Scientist: The target is the nitrogenase molybdenum-iron cofactor biosynthesis protein NifB/NifX-related protein from Geobacteraceae.

Its sequence is: MEIRVAVASSNGATVNEHFGRAKNFTIYRLVEEIWQHVEERPNLPPCNGHCHSDALLEQTATLLRDCQGVIVNQIGPGAMDTLLYRNILPFALSGSIEDALATVRDSKLFRVRNKIG

The starting minibinder is: NFLKRISKDHFKLIELKFVAVFANYGLQNNKEYLLGDIPDKKELIRDLRKAAKEYRKDILKFVRKYVKISDDEFDELTEIMIERFIDYLQ

Here is the predicted structure of the unmutated complex.
């Protein structure tokens, strides 16, 4: 099974974006314990400083529907619940993208997710 | 038994919610149960109960979307979810 994760970053180097403000997601796939860059996916943020949109939240969840995890700096409970409904695990992390991807790879959480069903 | 009131599909969603809470609590608090060796079982249960207590309102709101559940029944569900999470880590 191929594991794909999306990363919210505005600078391509660090996990620095709140899920609701992310204008882009970088997609990685895990191949033989090595993360490979797949593509960049532009996004219309569900939260634009002054309001949030359930429709845009669902659009973002649909954009990421092929991912098993999403790495963000922060995520609110409504967005988390939307991702969970689609069996996408949110990871609230900071620091470099490389370190965040290693944390996710080395964690037991995809094993746990797969055992749920 | 309140578990009979929860469909298989709803049970899966509820369990995913607990897993996400336990995971992010562990990451935010530098707990080793996600990345390192599993600590003593008593210590692990204590940490997971602390996570469930901290996020109780959020988890209960999510669960009540799918099943009518009392506070006592929810506390029992929480203990079930803790034991299942520990089993999955092993």
């Amino acid at each position: 099974m191929e594991i794909r994760v999306a990363v919210a970053s505005s600078n391509g180097a660090t996990v620095n974006e709140h899920f609701g403000r992310a204008k882009n997601f970088t997609i990685y796939r895990l191949v033989e314990e090595i993360w490979q860059h797949v593509e960049e996916r532009p996004n219309l943020p569900p939260c634009n400083g002054h309001c949030h949109s359930d429709a845009l939240l669902e659009q973002t969840a649909t954009l990421l529907r092929d991912c098993q995890g999403v790495i963000v700096n922060q995520i609110g409970p409504g967005a988390m619940d939307t991702l969970l409904y689609r069996n996408i695990l949110p990871f609230a992390l900071s620091g470099s993208i490389e370190d965040a991807l290693a944390t996710v790879r080395d964690s037991k959480l995809f094993r746990v997710r797969n055992k749920i069903g | 038994n309140f578990l009979k009131r929860i469909s298989k599909d709803h049970f899966k969603l509820i369990e995913l919610k607990f897993v996400a809470v336990f995971a992010n609590y562990g990451l935010q608090n530098n707990k080793e149960y996600l990345l390192g060796d599993i600590p003593d079982k008593k210590e692990l249960i204590r940490d997971l109960r602390k996570a469930a207590k901290e996020y109780r309102k959020d988890i209960l709101k999510f669960v009540r979307k799918y099943v009518k559940i009392s506070d006592d029944e929810f506390d029992e569900l929480t203990e079930i979810m803790i034991e299942r999470f520990i089993d999955y880590l092993q």

All structures and outcomes here are computed, not measured.

What happens with L to I at position 27, D to F at 58 and K to R at 65 of the binder?

Colleague: Binder L27 rests on target L93, while D58 sits near the like-charged target D81, with which K65 forms a salt bridge. The modelled interface deteriorates. I27 keeps its contact and F58 meets target P77, but R65 only grazes D81. The lost salt bridge may contribute, though no substitution is isolated.

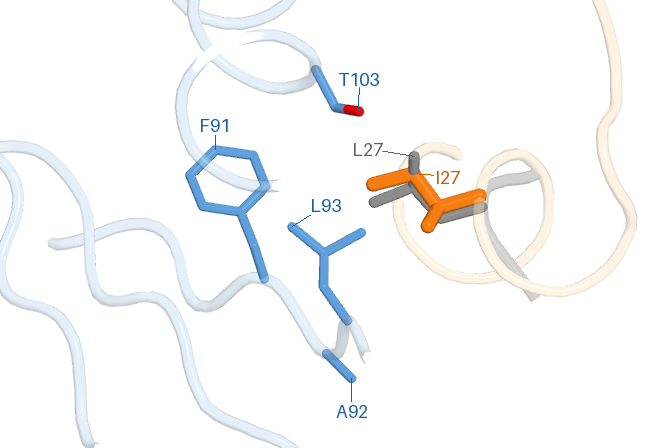
L to I at position 27 near target F91 and L93, with the old side chain gray, the new one orange and target residues blue. Dashes in these pictures mark polar contacts in a single prediction; some don't hold up in repeat predictions, and the text doesn't count them.

Scientist: What about K to F at position 12, K to R at 17 and L to F at 34?

Colleague: K12 contacts target I116 and G117, K17 contacts target D81 and L84, and L34 contacts target K108 and L109. The modelled interface holds steady, so the baseline stays. R17 preserves the salt bridge to D81, and F34 the backbone hydrogen bond to K108. F12 adds target N87 but loses a hydrogen bond to G117. Gains and losses may cancel.

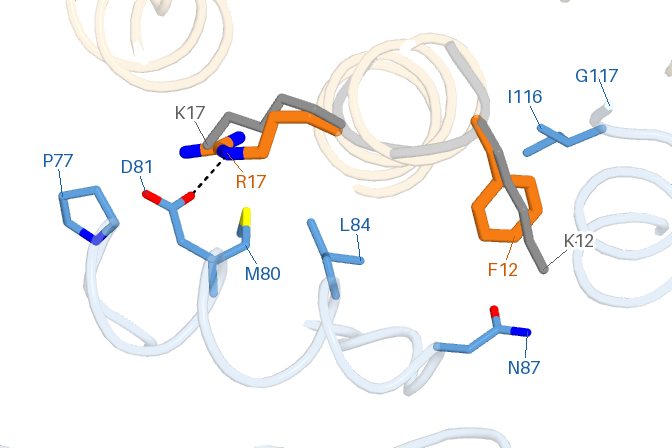
K to R at position 17 and K to F at 12, with target D81, L84, N87 and I116.

Scientist: And L to I at position 13, D to A at 87 and L to S at 89?

Colleague: These touch target Y85, K115 (faintly) and K108, respectively. Here the modelled interface deteriorates. I13 keeps Y85, A87 has no stable partner, and S89 exchanges packing for backbone hydrogen bonds to target K108 and R111. Losing leucine's bulk is one possible cause.

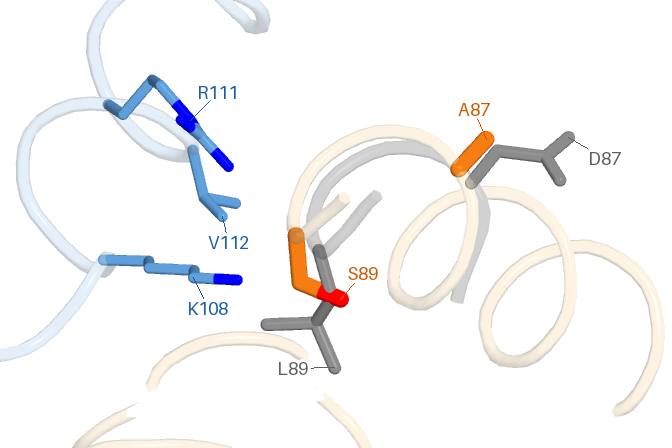
L to S at position 89 and D to A at 87, with target K108, R111 and V112.

Scientist: Binder L16 lies against target N87. What does L to T at position 16 do?

Colleague: The modelled interface deteriorates. T16 touches target L84 and I116 instead. Threonine is shorter and more polar, and probably fills this largely hydrophobic site less well.

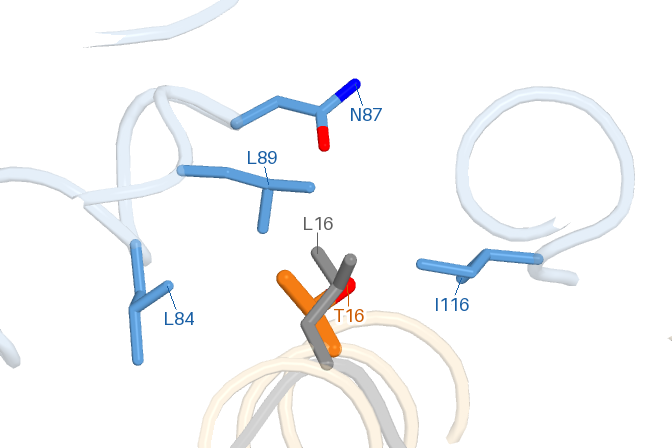
L to T at position 16, among target L84, N87, L89 and I116.

Scientist: And A to Y at position 23, where alanine touches target L109?

Colleague: That makes the modelled interface deteriorate. Y23 hydrogen-bonds to the backbone of target K108 and L109, but binder Y33 and L34 lose their bonds to K108. The large ring seems to crowd out the binder's loop.

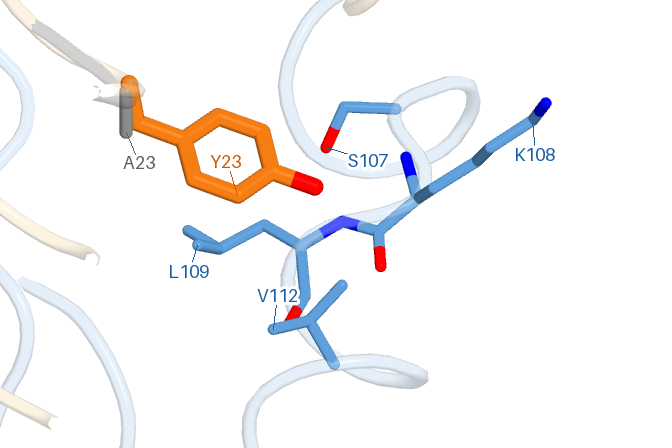
A to Y at position 23, beside target K108, L109 and V112.

Scientist: In the binder's third helix, F85 leans on target V112. How does F to R at position 85 fare?

Colleague: The modelled interface deteriorates sharply. R85 finds no lasting contact, the binder shifts, and its first helix loses contacts with target I116 and G117. The phenylalanine probably provides a hydrophobic anchor that a charged side chain cannot replace.

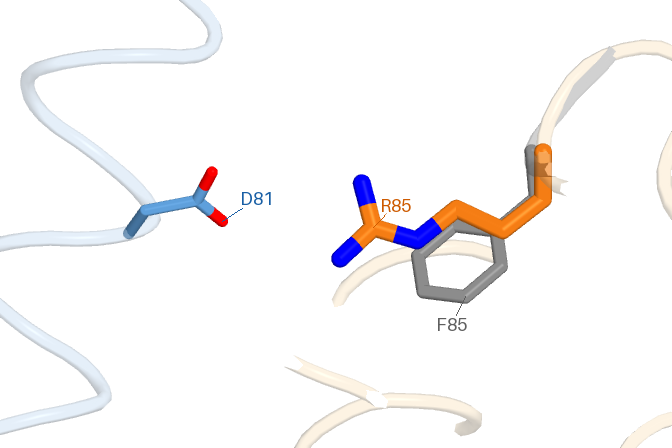
F to R at position 85, with the old binder overlaid on the new pose and target D81 drawn.

Scientist: What about L to Q at position 34, in the loop?

Colleague: L34 covers target L109 and pairs backbones with target K108. With glutamine, the modelled interface deteriorates. Q34 merely brushes target residues 106 to 108, suggesting that hydrophobic packing helps position the loop for hydrogen bonding.

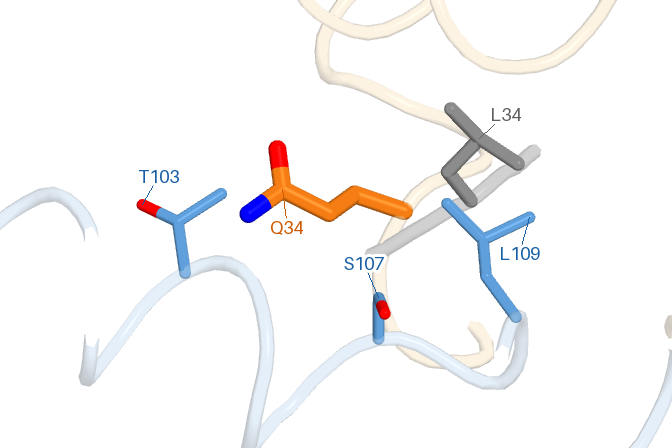
L to Q at position 34, near target T103, S107 and L109.

Scientist: And L to Y at position 16, replacing the leucine against target N87?

Colleague: The modelled interface deteriorates. Y16 keeps N87 and adds target R113 and I116, while binder K12 and L35 each lose a contact. Accommodating the ring may disturb the fit elsewhere.

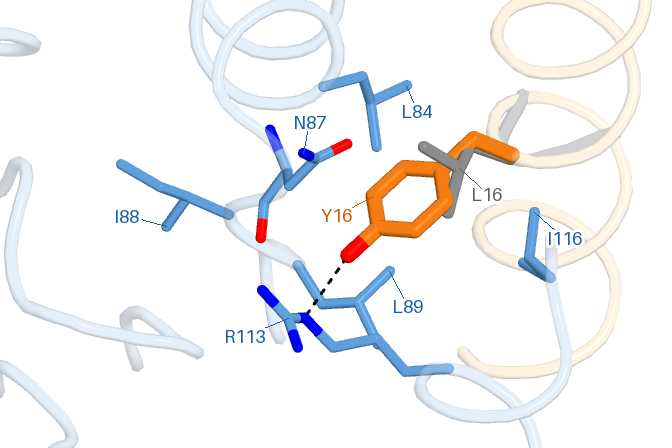
L to Y at position 16, among target N87, R113 and I116.

Scientist: In the second helix, binder Y66 hardly reaches target Y85. What follows from Y to H at position 66?

Colleague: The modelled interface improves, and this variant becomes the baseline. H66 both packs against Y85 and hydrogen-bonds to it, and binder F62 now touches it too. The smaller ring probably puts its polar atoms at a more suitable distance.

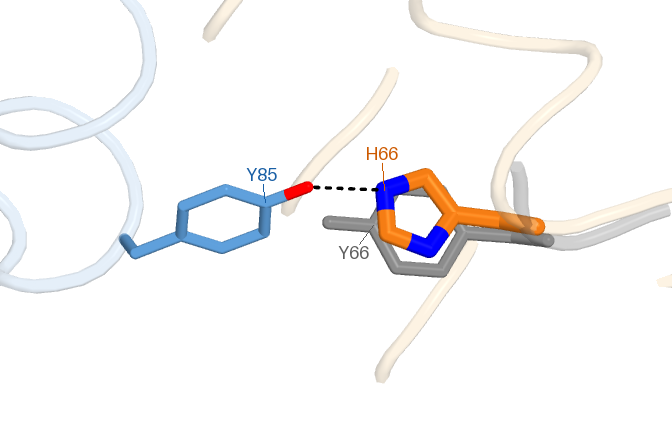
Y to H at position 66, beside target Y85.

Scientist: How about L to F at position 35, where the loop lies across target T103, D106 and S107?

Colleague: The modelled interface improves, so F35 joins H66 in the baseline. Its partners are unchanged, so the contacts alone don't explain this, though a broad ring may cover them better.

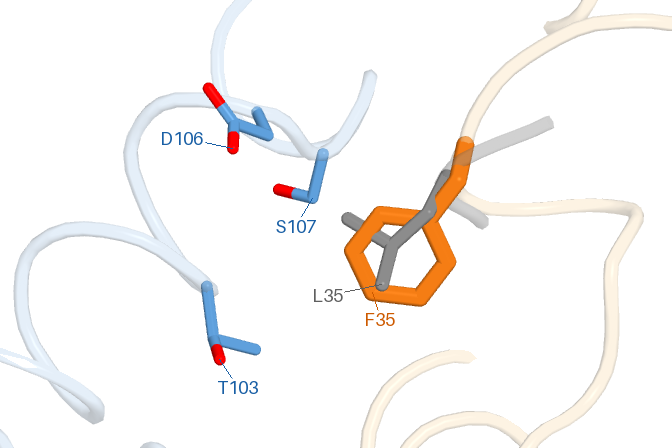
L to F at position 35, with target T103, D106 and S107.

Scientist: What of K to H at position 17, L to M at 27 and G to W at 36?

Colleague: K17 has its salt bridge to target D81, L27 touches target F91 and L93, and G36's backbone bonds to target K108. The modelled interface deteriorates greatly. M27 adds target T103 and W36 keeps the bond, but H17 retains only target L84. The missing salt bridge is a plausible cause, as is tryptophan's bulk in the loop.

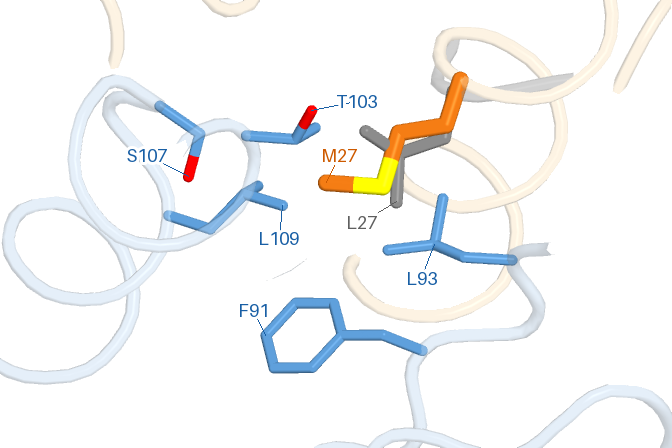
L to M at position 27, near target F91, L93 and T103.

Scientist: And E to D at position 15, L to F at 16 and Y to F at 88?

Colleague: All three touch target I116, with L16 also on target N87, and Y88 on target V112 and K115. Together they make the modelled interface deteriorate. D15 loses steady contact, F16 spreads toward target L89 and R113, and F88 sits on target L109 and V112. None still holds I116, which may be the cost.

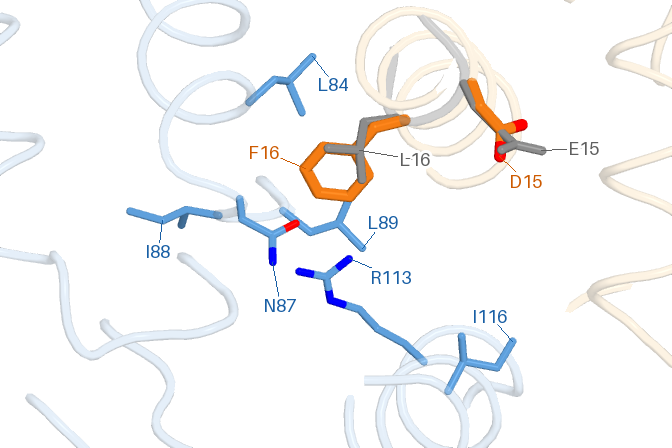
L to F at position 16 and E to D at 15, with target N87, L89, R113 and I116.

Scientist: With L16 between target N87 and I116, what does L to V at position 16 do?

Colleague: The modelled interface deteriorates. V16 touches target L84 and I116 but misses N87. Since smaller and larger replacements both fall short, leucine's shape appears to matter alongside its hydrophobicity.

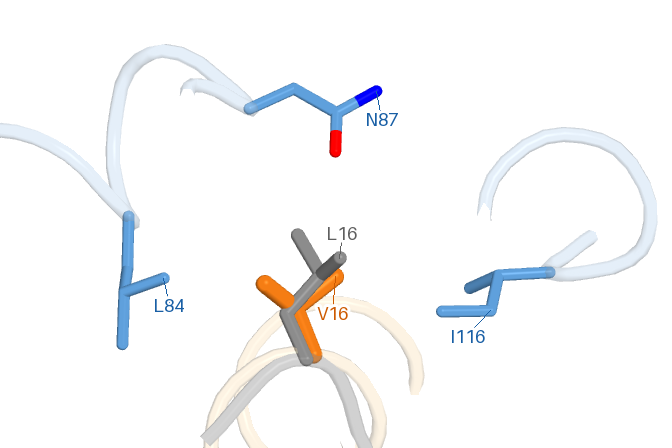
L to V at position 16, among target L84, N87 and I116.

Scientist: What about A to G at position 23, G to S at 36 and Y to K at 88?

Colleague: A23 touches target L109, G36 bonds to target K108, and Y88 spans target V112, K115 and I116. The modelled interface improves, and all three substitutions enter the baseline. S36 and K88 keep those contacts. G23 largely releases L109, while binder F85 gains it and binder L89 gains V112. The third helix may settle closer, but no single substitution can be credited.

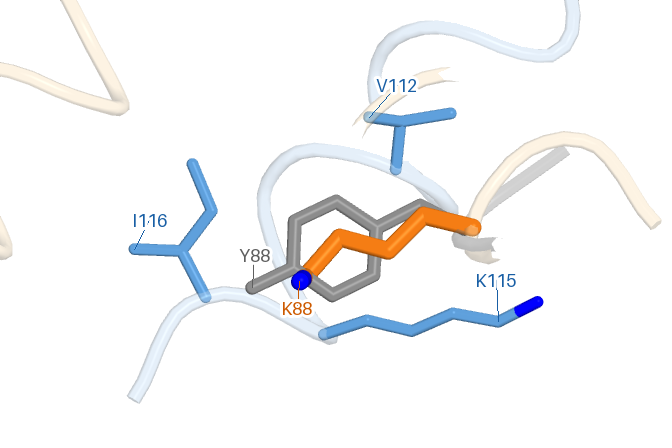
Y to K at position 88, against target V112, K115 and I116.

Scientist: And L to I at position 27 alone, over target F91 and L93?

Colleague: The modelled interface is essentially unchanged, and the baseline keeps leucine. I27 touches the same pair. This hints that the first variant suffered from its other substitutions, although the background differs.

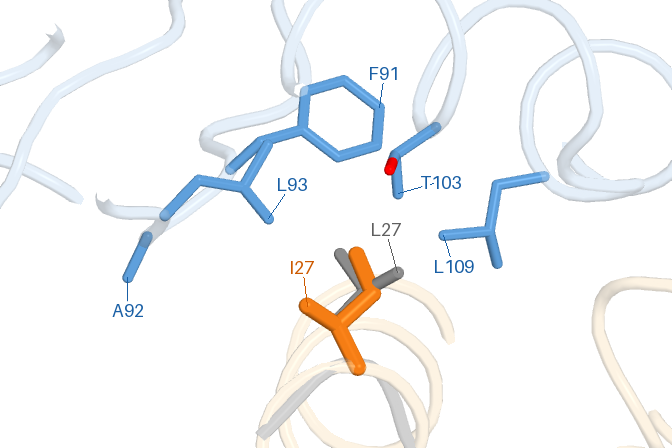
L to I at position 27, near target F91, A92 and L93.

Scientist: How do L to K at position 16, L to F at 34 and L to K at 89 fare?

Colleague: L16 touches target L84, N87 and I116, L34 holds target K108 and L109, and binder L89 contacts target K108 and V112. The modelled interface deteriorates. K16 retains only N87, adding a hydrogen bond, F34 keeps L109 without the backbone bond, and K89 bonds to target S107's backbone. The new polar contacts probably cannot repay the lost packing.

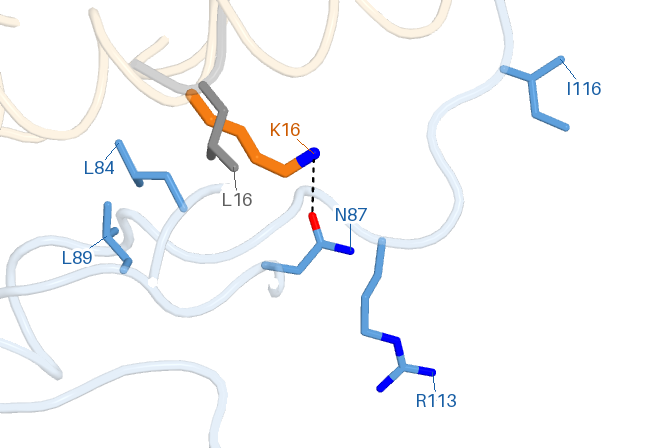
L to K at position 16, among target L84, N87 and I116.

Scientist: Binder F62 touches target D81 and Y85. What about F to Q at position 62?

Colleague: The modelled interface stays about level, leaving the baseline in place. Q62 keeps only D81, and binder H66 loses its hydrogen bond to Y85. That bond may be dispensable, or offset by new first-helix contacts with target M80 and P90.

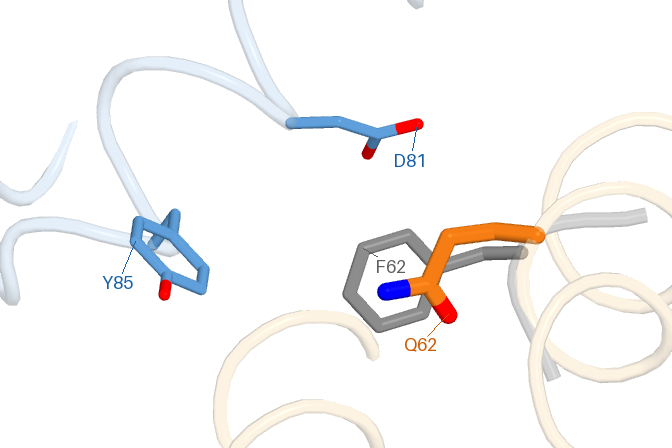
F to Q at position 62, beside target D81 and Y85.

Scientist: Which design comes out best overall?

Colleague: The one carrying G23, F35, S36, H66 and K88. Its modelled interface improves greatly on the start and is predicted with confidence.

Its sequence is: NFLKRISKDHFKLIELKFVAVFGNYGLQNNKEYLFSDIPDKKELIRDLRKAAKEYRKDILKFVRKHVKISDDEFDELTEIMIERFIDKLQ

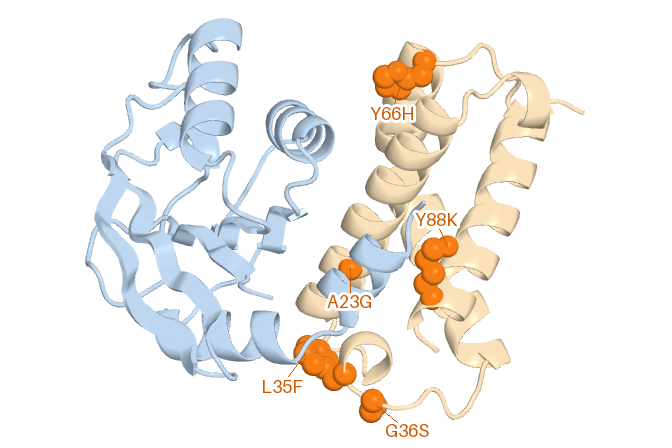
The final complex, with the target pale blue, the binder pale orange and side chains that differ from the start as orange spheres.

Scientist: So what does this target want from a binder?

Colleague: The predictions favor hydrophobic cover for target L109, V112 and I116, supplied by binder L16, V19, L34, F85 and L89, with lysine's long chain serving at 88. They favor histidine at 66 beside target Y85, phenylalanine at 35, and a small residue at 23 that leaves the loop's backbone free to bond with target K108. The best model also keeps a positive charge at 17 facing target D81, and hydrogen bonds from binder N24 to the backbone of target P90 and A92.

Isoleucine at 27 and glutamine at 62 appear tolerated. The predictions argue against resizing L16, placing a bulky ring at 23, or making 34 or 85 polar or charged.